A minibinder for an archaeal RCK domain

Our starting design is a 77-residue minibinder that lays a short strand along a strand of its target and rests its second helix on a neighbouring target helix. The target is an RCK N-terminal domain-containing protein from Archaeoglobi. All the structures and binding effects here are computed estimates, and it would take experiments to confirm them.

Here is the target: MRNLIVLVGRDKKDFENFAKDLKLDLRLLDRDTDIPCFLDSLEDFNRIIIVATLGSWQGELMIELALKCKCEVIFYCLTKTKNIHEMIASRIQADEILKIFPNFQGVIISEEMPLEVRMEALRALISSDDEPSKKSDRFHV

And here is the starting design: MKETREERRKREEKELKEEIKEIEKEIVEALKKGGKEADPAYPAEEYIVFFSNKGNVLKQLKVLKRALKALLKLAKQ

Modelled complex:
Amino acid sequence: MRNLIVLVGRDKKDFENFAKDLKLDLRLLDRDTDIPCFLDSLEDFNRIIIVATLGSWQGELMIELALKCKCEVIFYCLTKTKNIHEMIASRIQADEILKIFPNFQGVIISEEMPLEVRMEALRALISSDDEPSKKSDRFHV
Amino acid sequence: MKETREERRKREEKELKEEIKEIEKEIVEALKKGGKEADPAYPAEEYIVFFSNKGNVLKQLKVLKRALKALLKLAKQ
């Protein structure tokens, strides 16, 4: 399985070691990225993990990418919890994502969580389960 | 009589929920000992929202448990 981490509107500093250790590719997206061109570049990947802070253009780009992408999408959503206006905006967009994507695969986690905690959540999200596989149930969820 | 798949899944969910509650209690205890009770990094349940109601609940609980174990490790430092 070939995995790609797509970082929306953020540098790769916090993810470089994580991606290297897990042999994952990293790509950066910004507001000016040509989305059709970027989507064409994804044909070699089975799964992408989209990292975005919710509440503004990053979350909007995450939604657009997830709607248009042909590979499996995992959402890694960061919310704001300190500033009340940013918190409300991020929670509204989180609710929007959960409505648009009824089979949502991902995590929604506060930026106030220590980086170590957030990275362990991401590791757990993309790692294989150690318990016996339930093939028919796995795909359904 | 043997447990159905659905009964096993619900039992595993219940067990994970109980484990998570115990980890949350340990985090609170560790923060009190360290004088960090008012630190906004804790607790996790208001800051982590997982999967839709139609998602894989067991996977969601396992991810939450692992994140909380990492948080507990930090709280004990």

On the strand side, binder Tyr47 and Val49 make backbone hydrogen bonds with target Ser110 and Ile108, and binder Phe51 lies against target Phe104. On the helix side, binder Val63, Ala70, Leu71 and Leu74 cover a largely nonpolar stretch of the target from Met113 to Leu125. Each mutant is compared with the parent sequence, meaning the best design so far.

We begin with A44V and K62R, which yield a binder predicted to grip the target about as firmly as the parent does. Neither alanine nor valine at loop position 44 keeps a steady contact. Lys62 only grazes target Asp129, and arginine preserves the charge without finding a partner. The parent stays.

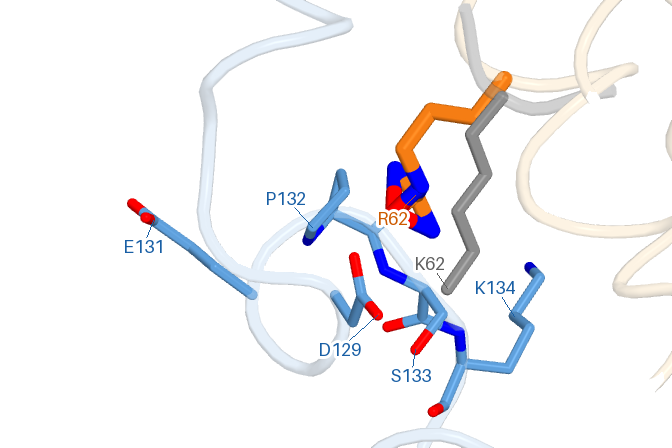
K62R near target Asp129 and Glu131, with the old side chain gray, the new one orange and target residues blue. Only one of the repeated predictions is pictured each time, with dashes for its possible hydrogen bonds; some don't hold up in repeat predictions, and the text doesn't count them.

It would seem that R5Y, F51M and A67M together leave predicted affinity lower. Tyrosine gives up Arg5's salt bridge to target Asp137, and Met51 merely brushes target Phe104, where the aromatic ring used to pack. Met67 does reach target Ile109, Val117 and Ala121, but we cannot tell whether that helps or hurts.

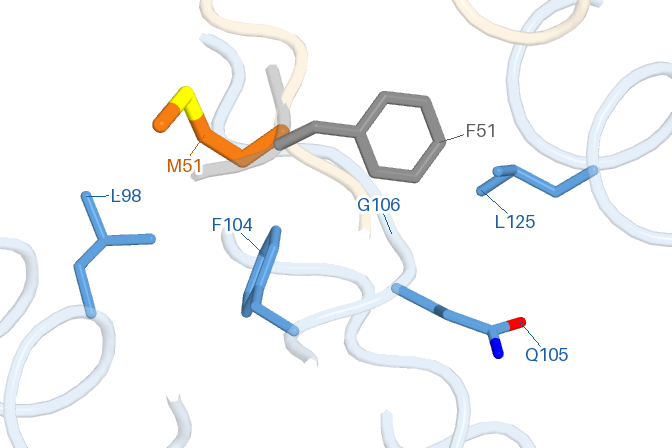
F51M beside target Phe104, Gln105 and Gly106.

The combination of N56D, V63D and A70K likely disfavors complex formation, and strongly. No reliable bound arrangement emerges. Asn56 had no steady contact, but Val63 sat against target Ala121, Ala124 and Leu125, and Ala70 against target Val117 and Glu120. Burying charges in this mostly greasy surface is a plausible cause.

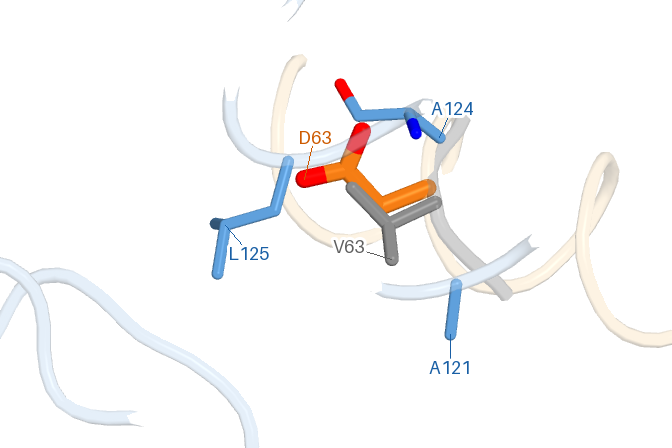
V63D, laid onto the parent's pose, with target Ala121, Ala124 and Leu125.

For A67F alone, the predicted binding outlook is strongly negative. Ala67, on the second helix, just touches target Val117 and Ala121, and with phenylalanine the model cannot place the binder with confidence. The helices probably lie too close here to admit a ring.

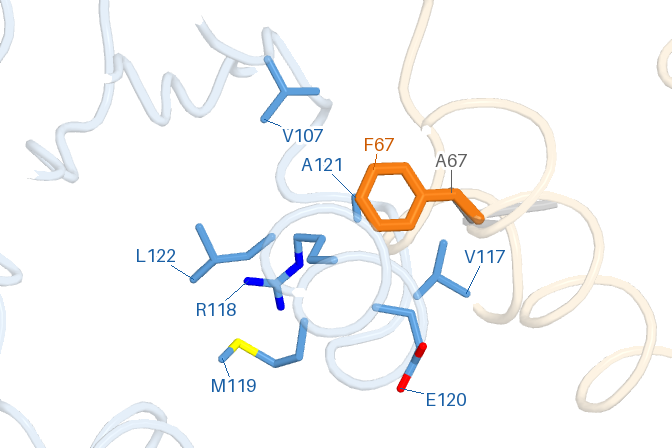
A67F, laid onto the parent's pose, among target residues including Val117 and Ala121.

If A41P, F50L and L74Y go ahead, the parent is expected to remain the better binder. Pro41 loses a faint loop contact, Leu50 meets target Val107 as phenylalanine did, and Tyr74 keeps target Pro114 but lets go of Glu116. Binder Lys59 also leaves target Leu125 for a hydrogen bond to Gln105. Any of these changes could contribute.

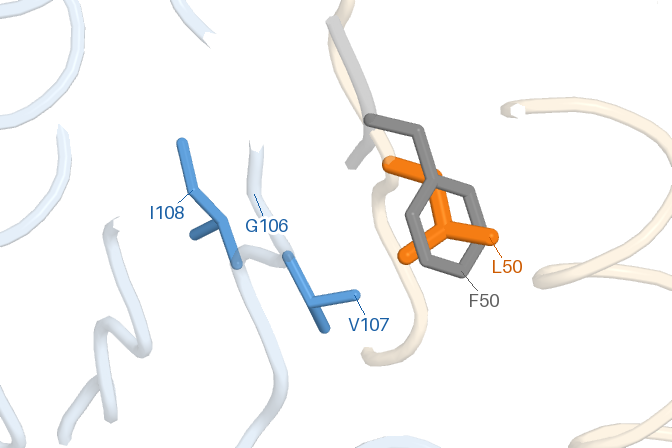
F50L beside target Gly106, Val107 and Ile108.

L71Y yields a binder predicted to grip the target more firmly. Leucine, near the end of the second helix, lay against target Met113 and Val117, and tyrosine keeps both while adding Pro114. Aromatic rings pack well on proline, which may explain the gain, although the binder also shifts and its Lys59 stops packing against target Leu125. This mutant becomes the parent.

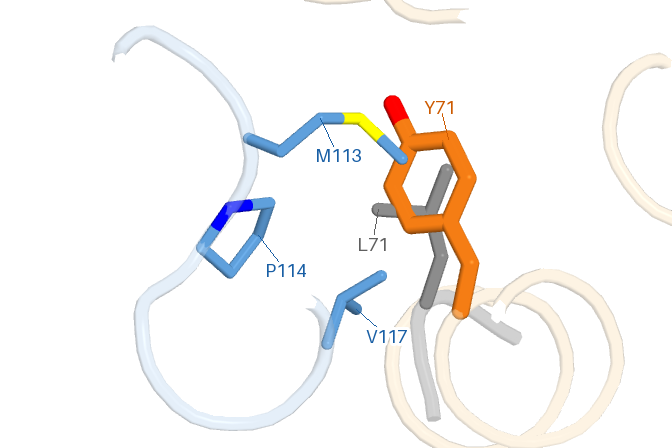
L71Y with target Met113, Pro114 and Val117.

From there, V49W, A67I and Y71R would seem to leave predicted affinity much lower. Val49 now rests on target Val107 and Ile109, whereas tryptophan meets Ile84 and Ile108, with a backbone bond to the latter. Ile67 still touches target Ala121, but Arg71 loses target Met113 and Pro114. As the binder moves, its Val63 leaves target Ala121 and Leu125, so new strand contacts seem to come at the expense of helix packing.

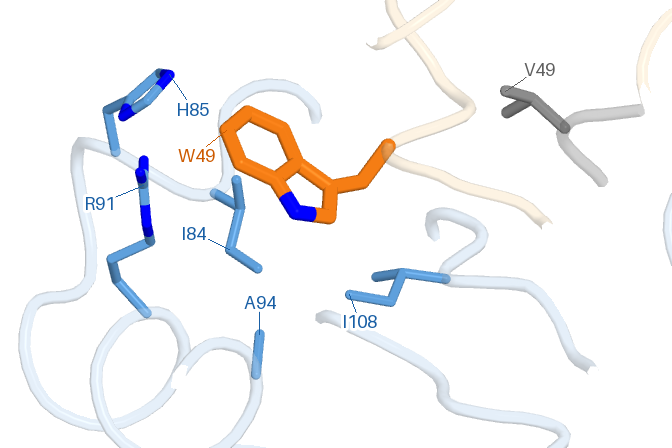
V49W, with the parent laid onto the new pose, near target Ile84 and Ile108.

E19V, V49Q and R66M likely disfavor complex formation by a wide margin. The model finds no convincing complex. Glu19 hardly touched the target, but glutamine puts a polar group where Val49 met target Val107 and Ile109, and methionine cannot make Arg66's salt bridges to target Glu120 and Glu131. We cannot separate these effects.

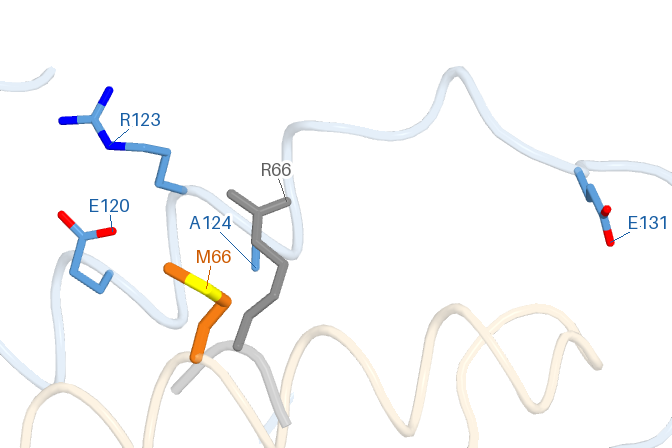
R66M near target Glu120, Ala124 and Glu131.

With E19I and K59M, the predicted outlook is strongly negative. Again the binder has no dependable position. Glu19, on the first helix, only skimmed target Arg138, while Lys59 donated a hydrogen bond to target Gln105. Methionine has no such donor, which makes it the likelier cause, though neither mutation is tried alone.

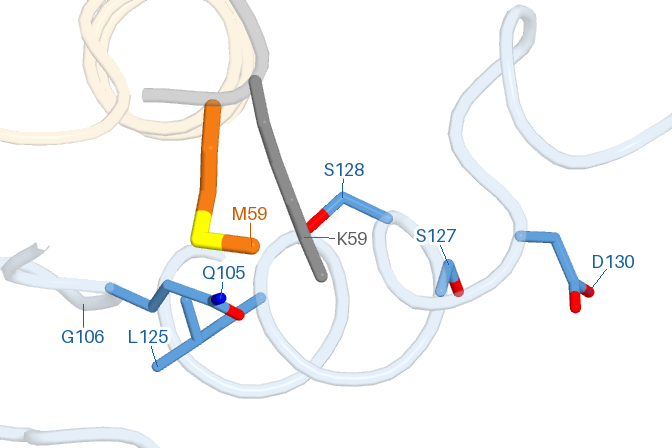
K59M near target Gln105, Leu125 and Ser127.

If Y47M and Y71V go ahead, the parent should be by far the better binder. Both tyrosines leaned on target Met113, with Tyr71 also covering Pro114 and Val117, and without them no clear complex is modelled. Valine is probably too short to span that patch, and it is less at home in a helix.

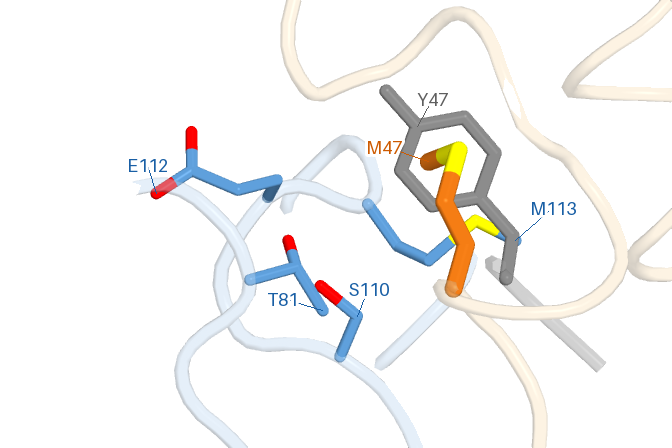
Y47M near target Ser110 and Met113.

V49P, R66N and K76S yield a binder predicted to grip far less firmly. Its placement is uncertain. Lys76 had no steady partner, but Asn66 gives up arginine's reach and charge near target Glu120 and Glu131. Proline at 49, where valine met target Val107 and Ile109, removes a backbone NH and may disrupt the strand.

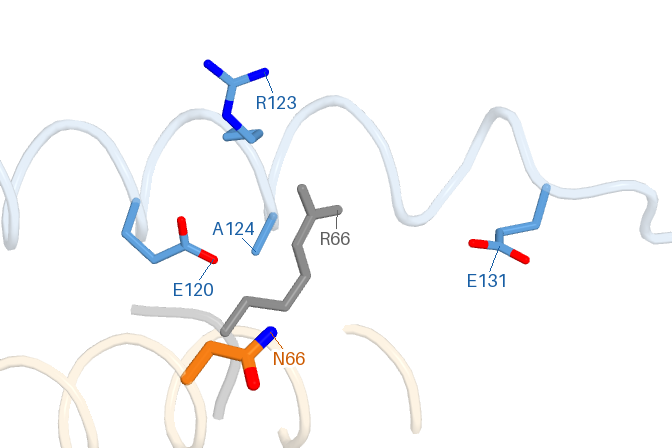
R66N near target Glu120, Ala124 and Glu131.

It would seem that A67G leaves predicted affinity much lower. Alanine's methyl group rested on target Ala121, while glycine scarcely reaches target Val117. The binder shifts, and its Arg66 trades packing on target Glu120 for Arg123. Removing the methyl probably leaves a gap and loosens the helix too.

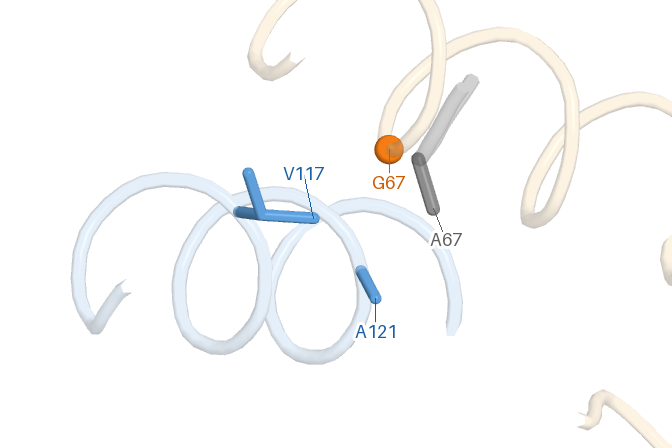
A67G opposite target Val117 and Ala121.

A67V likely disfavors complex formation. Valine retains the contact with target Ala121, but the binder moves. Its Phe51 gains target Leu98 and Phe104, and its Leu74 gains target Val117, while its Val63 loses target Ala121 and Leu125. Even this modest extra bulk may pry the helices apart, so we keep alanine.

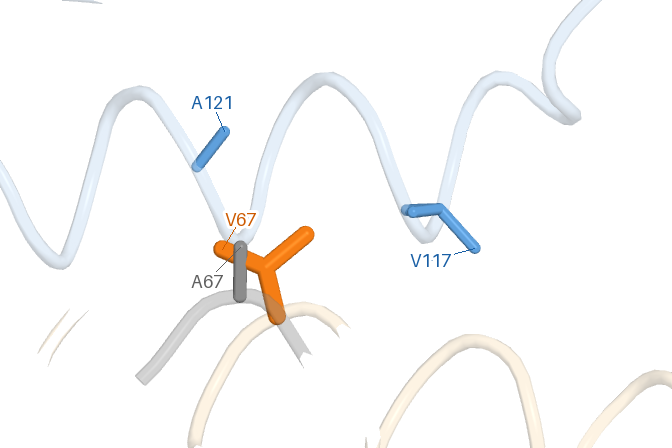
A67V opposite target Val117 and Ala121.

For F50P with N53P, the predicted binding outlook is positive. Phe50 had been touching target Arg91 and Ile108, with a backbone bond to Ile108, whereas Pro50 sits against target Val107. The strand realigns, restoring the backbone bonds from binder Val49 to target Ile108 and from binder Tyr47 to target Ser110, though binder Tyr71 leaves target Met113. Pro53 settles on target Asn103, Phe104 and Gln105, where asparagine had no steady contact. The prolines may fix the strand in a favourable register, and both are carried forward.

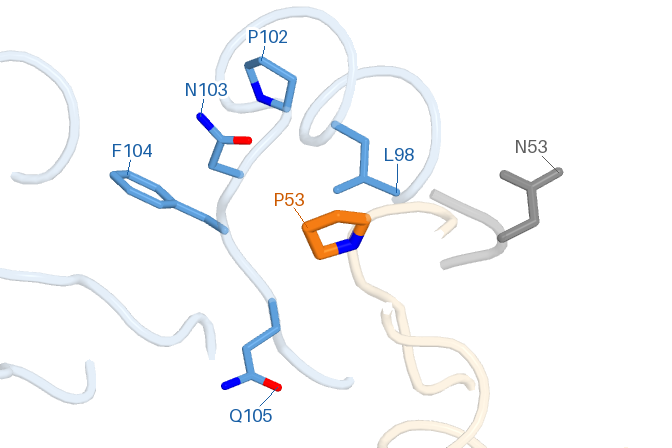
N53P, with the parent laid onto the new pose, beside target Asn103, Phe104 and Gln105.

If Y47N, K54P and R66A go ahead, the parent is expected to be outperformed. Asn47 keeps the backbone bond to target Ser110 and the contact with Met113, but loses tyrosine's reach to Lys82 and Met87. Pro54 brushes target Pro102 and Asn103, which lysine did not. Ala66 gives up the salt bridge to target Glu120, but also removes a positive charge beside target Arg123. That relief, or a stiffer loop, might help, though the contacts do not clearly explain the gain. All three mutations join the parent.

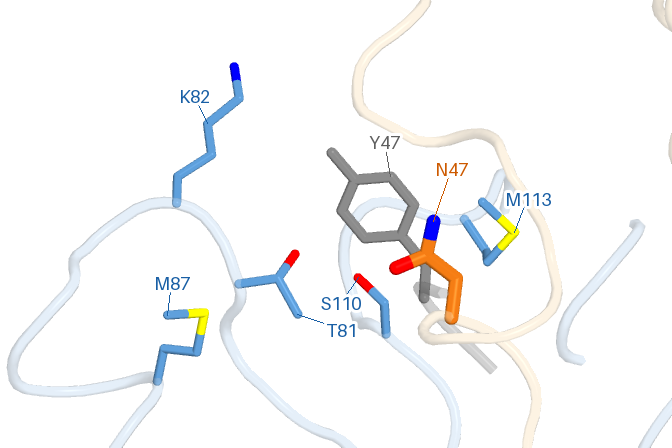
Y47N with target Lys82, Met87, Ser110 and Met113.

F51M and K62H yield a binder predicted to grip less firmly. Phe51 by now nestles among target Phe75, Leu98 and the stretch from Phe104 to Ile108. Methionine keeps the backbone bond to target Gly106 but packs only against Leu98 and Ile108. His62 reaches target Pro132, where lysine grazed Ala124, and binder Lys59 loses its bond to the backbone of target Ala124. A less well filled pocket is a reasonable explanation, although F51M is not isolated.

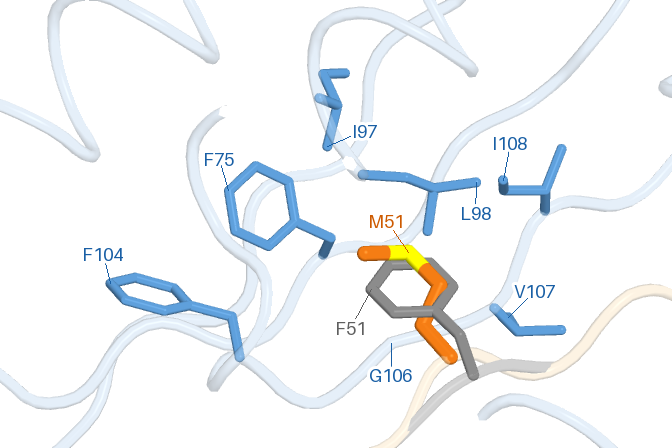
F51M among target Phe75, Leu98, Phe104 and Ile108.

E12K would seem to leave predicted affinity about where it was. Glu12, on the first helix, has no steady contact, and lysine only just reaches target Glu131. The charges are complementary, but so glancing an encounter probably adds little, and the parent stays.

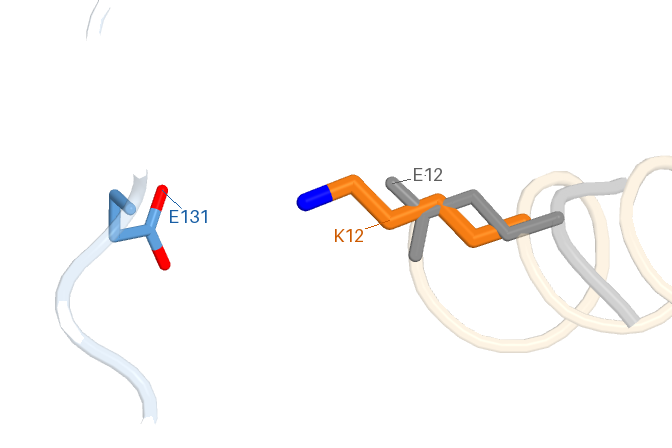
E12K near target Glu131.

P50A with L74Q likely disfavors complex formation. Alanine skims target Gly106 and Val107 just as proline did. Gln74 stays on target Pro114 but replaces leucine's packing against Glu116 with a hydrogen bond. Elsewhere, binder Ala67 gains contact with target Ala121, and binder Lys59 loses its bond to target Ala124. A more flexible strand or the loss of nonpolar cover could be responsible.

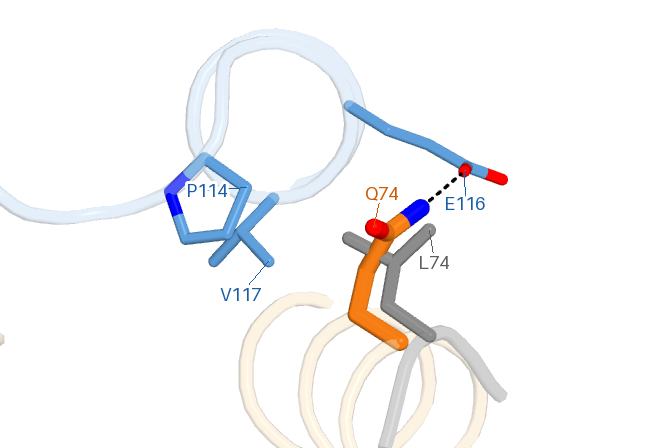
L74Q with target Pro114, Glu116 and Val117.

The best design overall therefore carries Y47N, F50P, N53P, K54P, R66A and L71Y. It is predicted to bind far better than the starting design, through a confidently modelled interface.

Here is its sequence: MKETREERRKREEKELKEEIKEIEKEIVEALKKGGKEADPAYPAEENIVPFSPPGNVLKQLKVLKAALKAYLKLAKQ

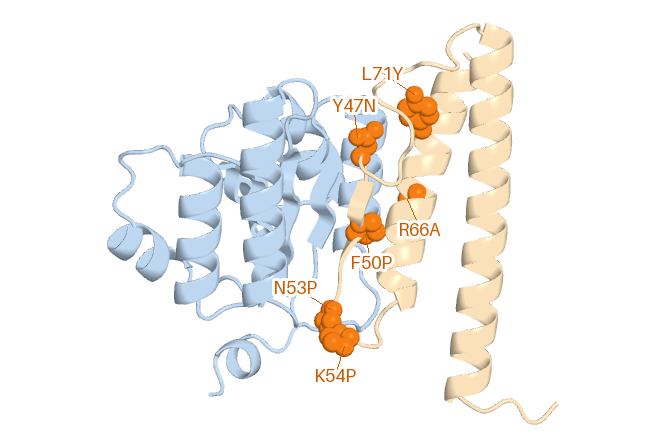
The final complex, with the target pale blue, the binder pale orange and side chains that differ from the start as orange spheres.

So what does this target want? The predictions favor a binder strand whose backbone, at positions 47, 49 and 51, pairs with target Ser110, Ile108 and Gly106. They favor phenylalanine at 51 for the pocket by target Phe75, Leu98 and Phe104. The prolines at 50, 53 and 54, along with Asn47 and Ala66, belong to the favored design, though each arrives in company and earns no individual credit.

Along the binder's helix, the predictions favor Lys59 for hydrogen bonds to the target backbone and a salt bridge to target Asp129, then compact nonpolar Val63 and Ala70 against the target helix. Tyr71 and Leu74 cover the patch around target Pro114. The clearest single-residue preferences are tyrosine over leucine at 71 and alanine at 67, where both glycine and larger side chains fare worse. Beyond those, the grouped mutations suggest avoiding charges on the nonpolar helix face, methionine at 51 or 59, and bulky, polar or proline replacements for Val49.